Scientist: Which surface of the target does this nanobody cover?

Colleague: A patch made mostly of strands and adjoining loops on the chemotaxis protein CheW, from unclassified Spirochaetota.

Scientist: The target sequence is: MPVETDINVTANSAQQYVTFIINNEIYGIEVLRVKEIVGMTTITPVPNSEKYLKGVINLRGLVVPVIDLRLKFNLPEKEYDAFTVILIVEHKNSLVGVIVDSVSDVITAKGKLQDVPNFHTSIEREVLKGVLNQDNNLIIILNPDIMLTAKDVESISEFGEDSAVDEEAKEKF

The starting nanobody is: QVQLQESGGGLVQPGGSLRLSCAASGTIYDSLILGWYRQAPGKERELVASILSDGYTQYAESVEGRFTISRDNVKNTLYLQMNSLKPEDTAMYYCRDNTYNSWGQGTQVTVSS

Predicted complex (target, then binder):
Amino acid sequence: MPVETDINVTANSAQQYVTFIINNEIYGIEVLRVKEIVGMTTITPVPNSEKYLKGVINLRGLVVPVIDLRLKFNLPEKEYDAFTVILIVEHKNSLVGVIVDSVSDVITAKGKLQDVPNFHTSIEREVLKGVLNQDNNLIIILNPDIMLTAKDVESISEFGEDSAVDEEAKEKF
Amino acid sequence: QVQLQESGGGLVQPGGSLRLSCAASGTIYDSLILGWYRQAPGKERELVASILSDGYTQYAESVEGRFTISRDNVKNTLYLQMNSLKPEDTAMYYCRDNTYNSWGQGTQVTVSS
Repeated sequence: MPVETDINVTANSAQQYVTFIINNEIYGIEVLRVKEIVGMTTITPVPNSEKYLKGVINLRGLVVPVIDLRLKFNLPEKEYDAFTVILIVEHKNSLVGVIVDSVSDVITAKGKLQDVPNFHTSIEREVLKGVLNQDNNLIIILNPDIMLTAKDVESISEFGEDSAVDEEAKEKF
Repeated sequence: QVQLQESGGGLVQPGGSLRLSCAASGTIYDSLILGWYRQAPGKERELVASILSDGYTQYAESVEGRFTISRDNVKNTLYLQMNSLKPEDTAMYYCRDNTYNSWGQGTQVTVSS
């Protein structure tokens, strides 16, 4: 096999992240995992769910669960304002919305992710993919694959059985 | 890569209006964040307005209520309607597609009597 033929990962494209702000800290999610960025909209609560699982939204007929990252990270609450947005993130074969204080930019990493140190956060370490230190900013990279727990998925599935959630959306959970 | 070209700048009196256009060489339909930025002489480039995937708009405090950002996905064009212009709005204005890190070359807006 030729050494010059890598796996056709875009070798000249450094990894890109959508960056956003939560409690004055900069976070990132891989850009290819972010499908849309939308303003706040009506969220239908899901009964008997964790407080951070705010409910579901209707995204053009698709039911998308929405979590509040401040609540998930056990951070001080903040009233939603005009800069509050929902990142629509791909999770395996489904979507999850994540509420953040504001969206910042799309950046290109200049180096590799570093392991997450014990930097004294209430954030569950399984949600963290690593950290990126560049341009005098520490950027905390999240792992979107574990944003919803199995319990969360169960709560959403039970809601879909008891409500007018369309069949297609149920199958994607 | 999407190439961006701004137009619509010029000289205007205080209180006047201008409409900036930003033509894209390709589609902006999948763009996550589109925005207008400005840079006045001797100052850093700053965000003026942004528009998200669903059409939700956000504005710098200094222009809120006076400027309106919009997009036309059919024409692949981003607009900035600027009303009630002030001398402080004098700057080179740039459009940007943050998703692809694409910048236009800028169009000058000068507000003076």

Colleague: Numbering is sequential along each chain, with no antibody scheme. All structures and effects here are computed, and none is confirmed by experiment. Every swap is in the binder, and each mutant is compared with the template, the best design so far.

Scientist: Binder Leu52 rests against target Ile37, Val38 and Val85. Could tryptophan in its place boost binding?

Colleague: No, predicted binding falls sharply, and no reliable pose emerges. The double ring may be too bulky for this hydrophobic spot.

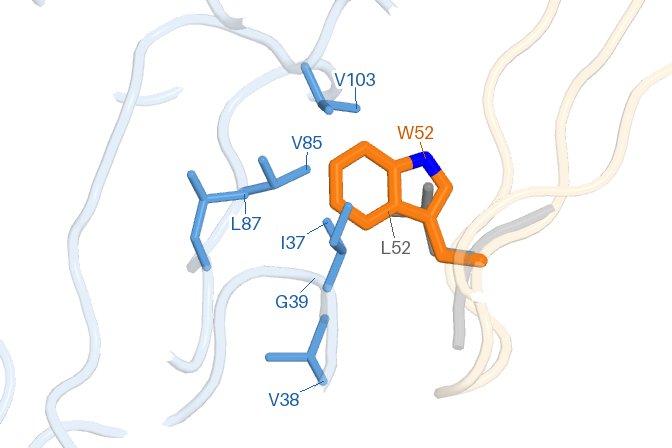
Tryptophan in place of Leu52, overlaid on the template's pose near target Ile37, Val38 and Val85, with the old side chain gray, the new orange and the target blue. Only one of the repeated predictions is pictured each time, with dashes for its possible hydrogen bonds; a bond that most other predictions lack is treated as absent in the text.

Scientist: Binder Asp54 touches target Val38 and hydrogen-bonds to the Gly39 backbone. Would serine in its place hurt the grip?

Colleague: No, it should improve it, and this becomes the template. Serine lies against target Glu36 and Val38 and hydrogen-bonds to the Ile37 backbone. A small, neutral residue probably suits this strand better than an acid beside Glu36.

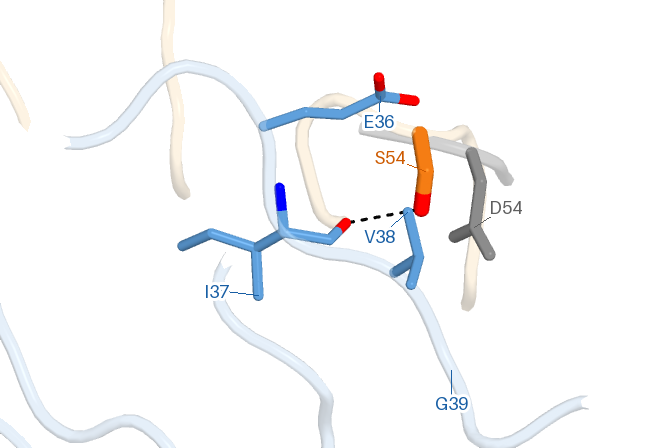
Serine in place of Asp54, beside target Glu36 through Gly39.

Scientist: Take phenylalanine, proline and leucine in place of Tyr29, Leu32 and Ile33. Tyr29 has no stable contact, Leu32 touches target Val34 and Ile37, and Ile33 touches target Val103 and Asp105. Where does that land?

Colleague: Far below the template in the prediction, with no dependable placement. Proline might distort the binder's CDR1 loop, but the swaps can't be separated.

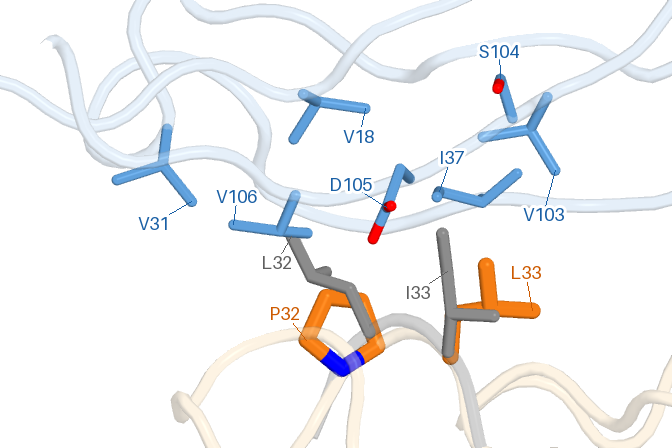
Proline and leucine in place of Leu32 and Ile33, overlaid on the template's pose near target Ile37, Val103 and Asp105.

Scientist: Binder Tyr56 meets target Gly39 and Val85 and hydrogen-bonds to the Ala82 backbone. Is histidine in its place neutral?

Colleague: No, it's predicted to be detrimental. Histidine keeps only the Gly39 contact, perhaps because its reach is shorter. Target Ile37 also loses its contact with binder Leu32 and its bond to the backbone of binder Ser54.

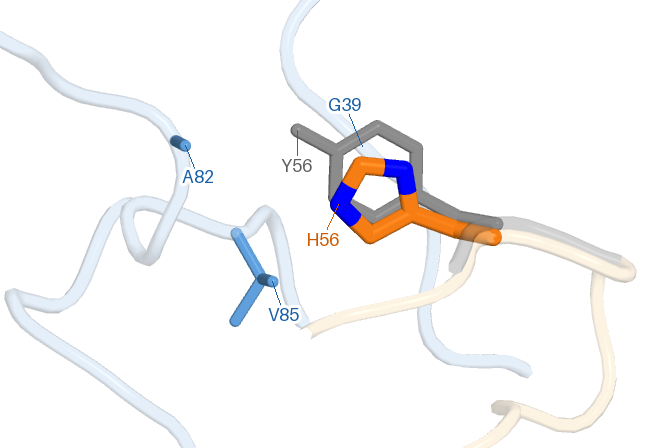
Histidine in place of Tyr56, with target Gly39, Ala82 and Val85.

Scientist: Now combine that histidine with asparagine in place of Ser53 and glutamine in place of Thr99. Ser53 bonds to the target's Ile37 backbone, and Thr99's backbone to target Gln16. Could this boost binding?

Colleague: Yes, predicted binding improves, and all three enter the template. Asn53 bonds to the target backbone at both Lys35 and Ile37 and touches Glu36. Gln99 keeps the Gln16 bond, while His56 again reaches only Gly39. Asparagine's added bonding plausibly helps, though no mutant isolates it.

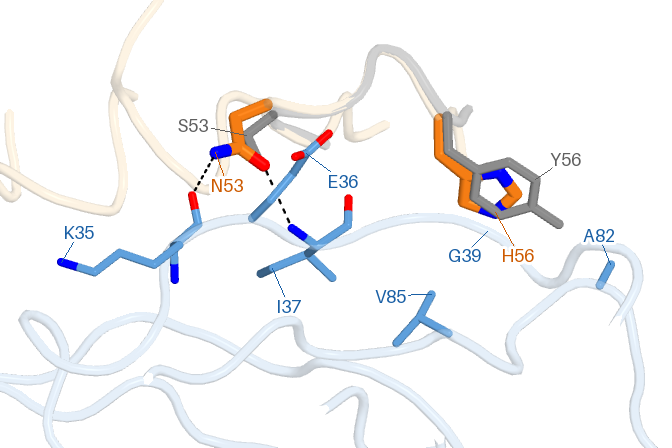
Asparagine and histidine in place of Ser53 and Tyr56, with target Lys35, Glu36, Ile37 and Gly39.

Scientist: Binder Asn98 hydrogen-bonds to target Asp105. Would phenylalanine in its place weaken the grip?

Colleague: No, binding is expected to hold about steady, so the template stays. The ring lies against target Asp105 and Val106, while binder Ile33 loses touch with Asp105. The new packing may just offset the losses.

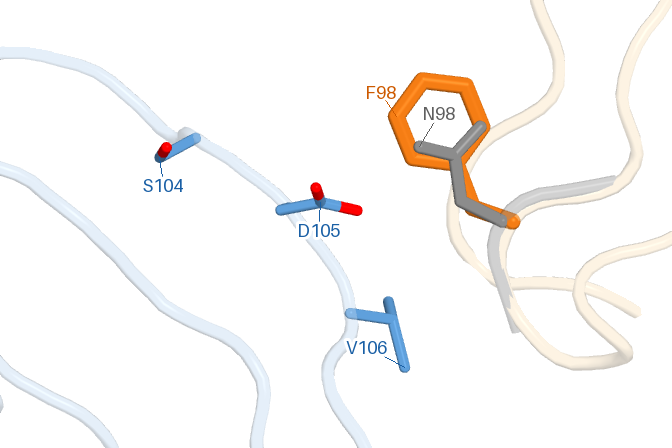
Phenylalanine in place of Asn98, beside target Ser104, Asp105 and Val106.

Scientist: Binder Leu52 now contacts target Ile37 and Val103. Where does a mutant with arginine there land?

Colleague: Far below the template, as modelled, and without a trustworthy pose. Putting a charge among those hydrophobic side chains is probably costly.

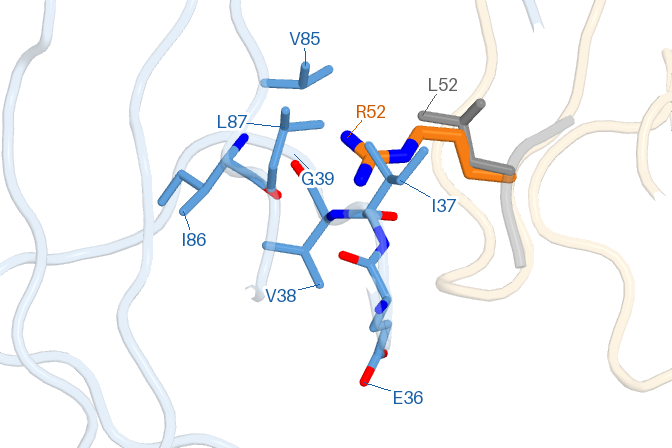
Arginine in place of Leu52, overlaid on the template's pose near target Ile37, Val38 and Val85.

Scientist: Binder Gln58 hydrogen-bonds to the backbone of target Phe83. Is methionine in its place a neutral change?

Colleague: Yes, roughly neutral in the prediction, so glutamine stays. Methionine leans on Phe83 instead, apparently a fair trade for the bond.

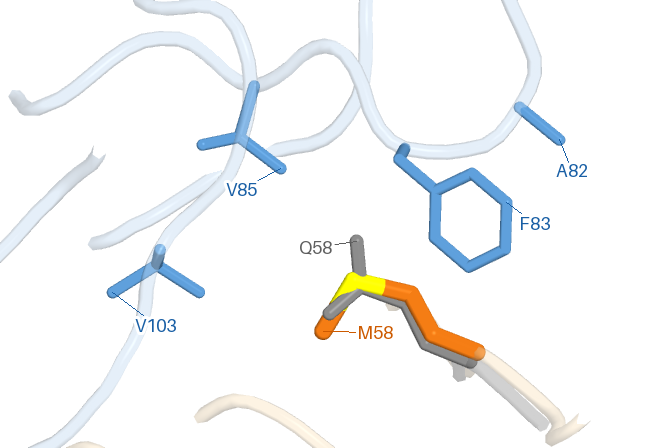
Methionine in place of Gln58, near target Ala82 and Phe83.

Scientist: Consider aspartate, serine and isoleucine in place of Leu52, Asn53 and Ser54. Together the old residues cover target Lys35 through Val38, plus Val103. Could that strengthen binding?

Colleague: No, computed binding drops steeply, and the pose is uncertain. An acid facing hydrophobic residues, lost hydrogen bonds or crowding at binder position 54 could each contribute.

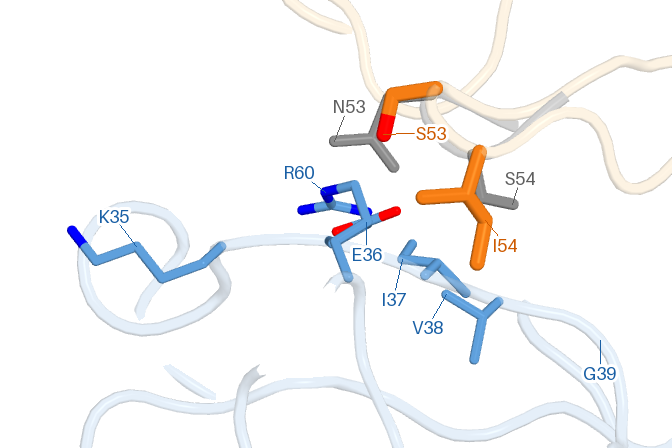
Serine and isoleucine in place of Asn53 and Ser54, overlaid on the template's pose along target Lys35 through Gly39.

Scientist: Binder Tyr29 has no lasting contact with the target. Would arginine in its place hurt?

Colleague: No, predicted binding stays about level, and the template is unchanged. Arginine finds no steady partner either, which probably explains the tolerance.

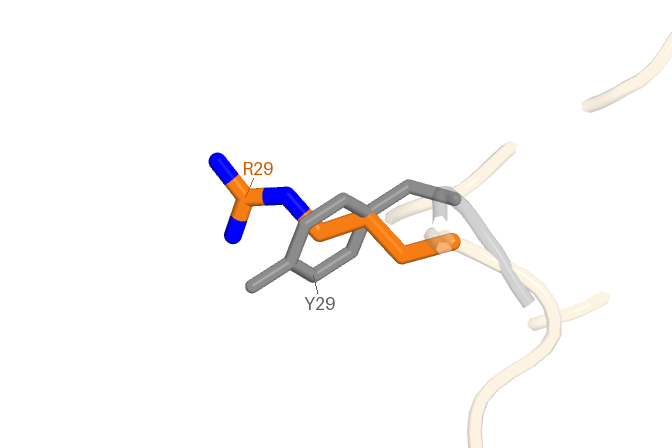
Arginine in place of Tyr29, with no target residue near enough to draw.

Scientist: What about isoleucine, phenylalanine and serine in place of Leu32, Gln58 and Tyr59? Leu32 touches target Val34 and Ile37, Gln58 bonds to target Phe83, and Tyr59 only grazes it. How does that compare with the template?

Colleague: It's predicted to fall far below, with no convincing pose. There are no new contacts to show which swap is responsible.

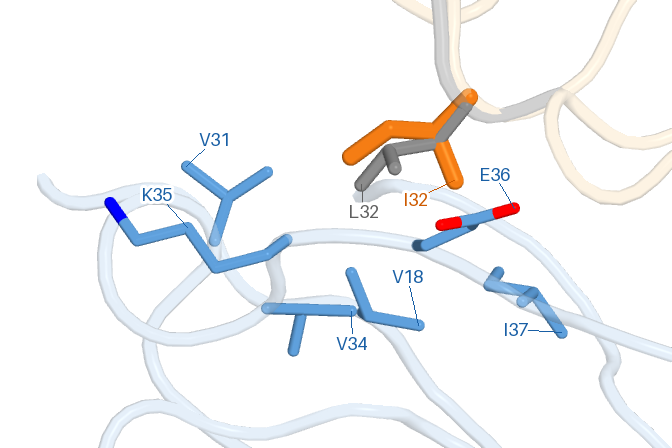
Isoleucine in place of Leu32, overlaid on the template's pose near target Val31, Val34 and Ile37.

Scientist: Next come lysine, asparagine and methionine in place of Asn53, Arg96 and Asn98. Asn53 bonds to the target's Lys35 and Ile37 backbone, while Arg96 forms a salt bridge and Asn98 a hydrogen bond with target Asp105. Is that neutral?

Colleague: No, it's strongly detrimental in the prediction, and the binder can't be placed reliably. Giving up polar anchors on two strands at once may be the cause.

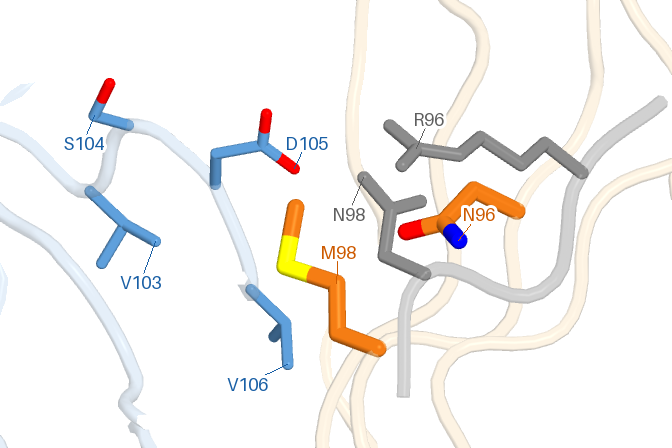
Asparagine and methionine in place of Arg96 and Asn98, near target Val103 through Val106.

Scientist: Binder Ser54 touches target Glu36 and Val38 and bonds to the Ile37 backbone. Could arginine in its place boost binding?

Colleague: No, expected binding is much weaker. Arginine gains a salt bridge to target Glu36 but comes close to the positive target Arg60. Its backbone partner Ile37 is lost, as is binder Asn53's bond to target Lys35. Repulsion and disrupted hydrogen bonds seem to outweigh the bridge.

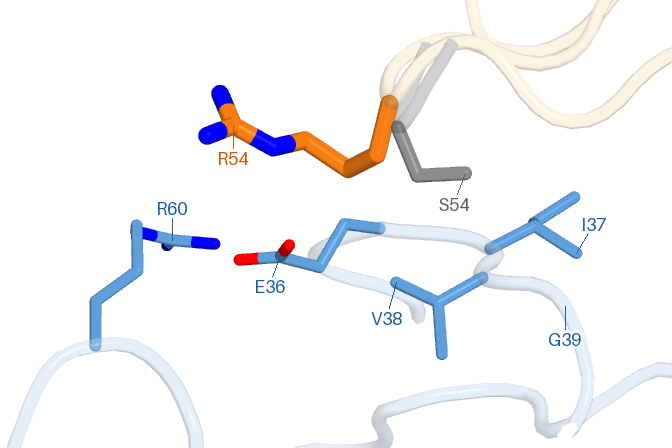
Arginine in place of Ser54, with target Glu36, Val38 and Arg60.

Scientist: Take tyrosine, phenylalanine and aspartate in place of Leu52, Asn98 and Asn101. Leu52 contacts target Ile37 and Val103, Asn98 bonds to target Asp105, and Asn101 has no steady partner. Would this hurt the grip?

Colleague: No, it's predicted to improve it, and all three join the template. Tyr52 keeps leucine's partners, Phe98 lies on target Asp105 and Val106, and Asp101 makes no stable contact. Binder Ile33 shifts from target Asp105 to Ile37, and binder His56 and Gln99 gain target Val38 and Val31 respectively. Broader hydrophobic packing may explain the gain. Phenylalanine alone is about neutral, so the other swaps or the combination presumably matter.

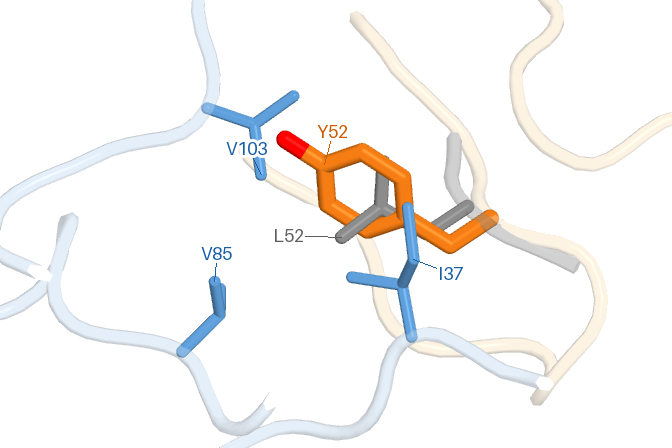
Tyrosine in place of Leu52, with target Ile37, Val85 and Val103.

Scientist: Now put leucine in place of both Ile33 and Tyr52, and aspartate in place of Ser54. All three old residues contact target Ile37, with Tyr52 also on target Val103 and Ser54 on target Glu36 and Val38. Where does this land?

Colleague: Far below the template in predicted binding, with no settled pose. Aspartate's return beside target Glu36 is a reasonable suspect, given the earlier single swap, but either leucine could contribute.

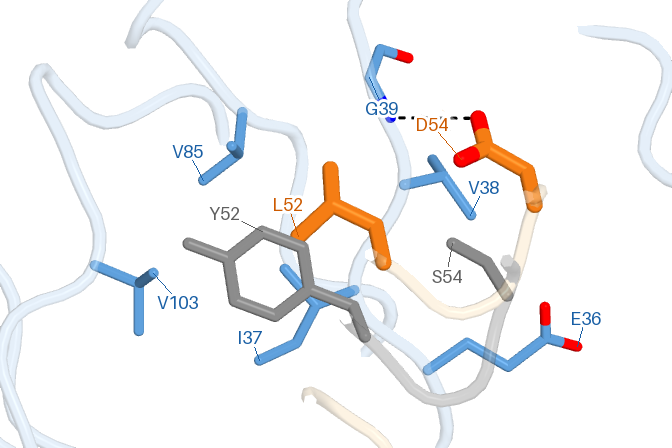
Leucine and aspartate in place of Tyr52 and Ser54, near target Glu36, Ile37, Val38 and Val103.

Scientist: Consider lysine, arginine and tyrosine in place of Leu32, Ser54 and Phe98. Leu32 touches target Val34, Ser54 target Glu36 through Val38, and Phe98 target Asp105 and Val106. Is that neutral?

Colleague: No, modelled binding weakens. Lys32 bonds to the target's Val34 backbone and touches Lys35, and Tyr98 keeps phenylalanine's contacts. Arg54 again pairs with target Glu36 close to Arg60, without the Ile37 bond, which may be the liability. Binder Asn53 and Gln99 also lose their packing against target Glu36 and Val31.

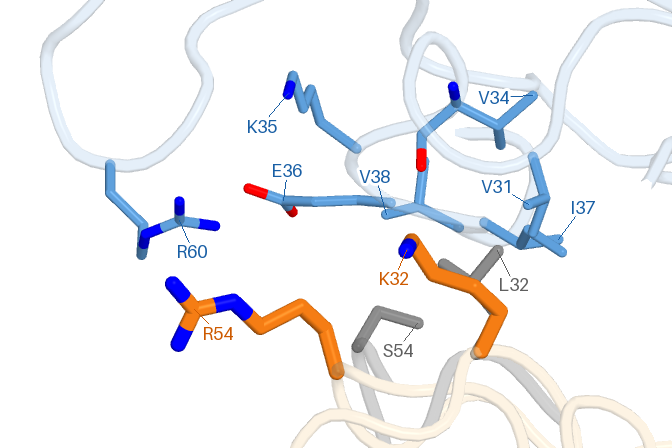
Lysine and arginine in place of Leu32 and Ser54, with target Val34, Lys35, Glu36 and Arg60.

Scientist: Which design comes out best overall?

Colleague: The template carrying Tyr52, Asn53, Ser54, His56, Phe98, Gln99 and Asp101. It's predicted to bind far better than the start, with a confidently modelled interface. Its sequence is: QVQLQESGGGLVQPGGSLRLSCAASGTIYDSLILGWYRQAPGKERELVASIYNSGHTQYAESVEGRFTISRDNVKNTLYLQMNSLKPEDTAMYYCRDFQYDSWGQGTQVTVSS

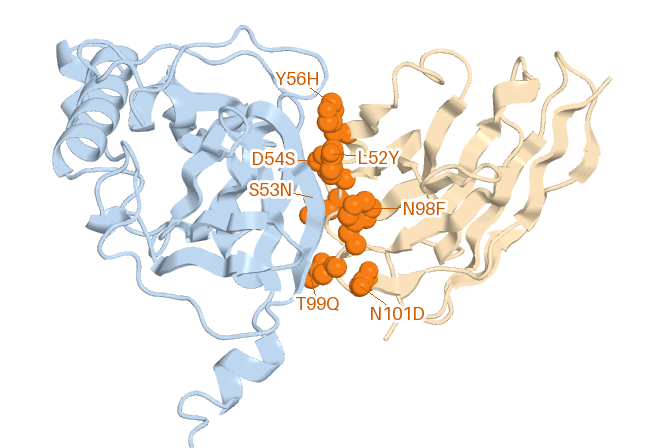
The whole final complex, target pale blue and binder pale orange, with side chains that differ from the start as orange spheres.

Scientist: So what does this target want from a binder?

Colleague: The predictions favor a CDR2 loop that hydrogen-bonds to the target backbone at Lys35 and Ile37, using asparagine at binder position 53 and a small, neutral serine at 54. Position 52 suits leucine or tyrosine against target Ile37 and Val103, and binder Leu32 and Ile33 add hydrophobic contact with target Val34 and Ile37.

In CDR3, the favored design keeps Arg96 paired with target Asp105, a ring at 98 over target Asp105 and Val106, and Gln99 against target Gln16 and Val31. Several of these preferences rest only on combined swaps. Binder positions 29, 58 and 98 each tolerate some change.

The predictions argue against tryptophan or arginine at 52, either charge at 54, and histidine at 56 as a lone swap. They also discourage chasing a salt bridge to target Glu36 at the expense of the backbone hydrogen bonds beside it.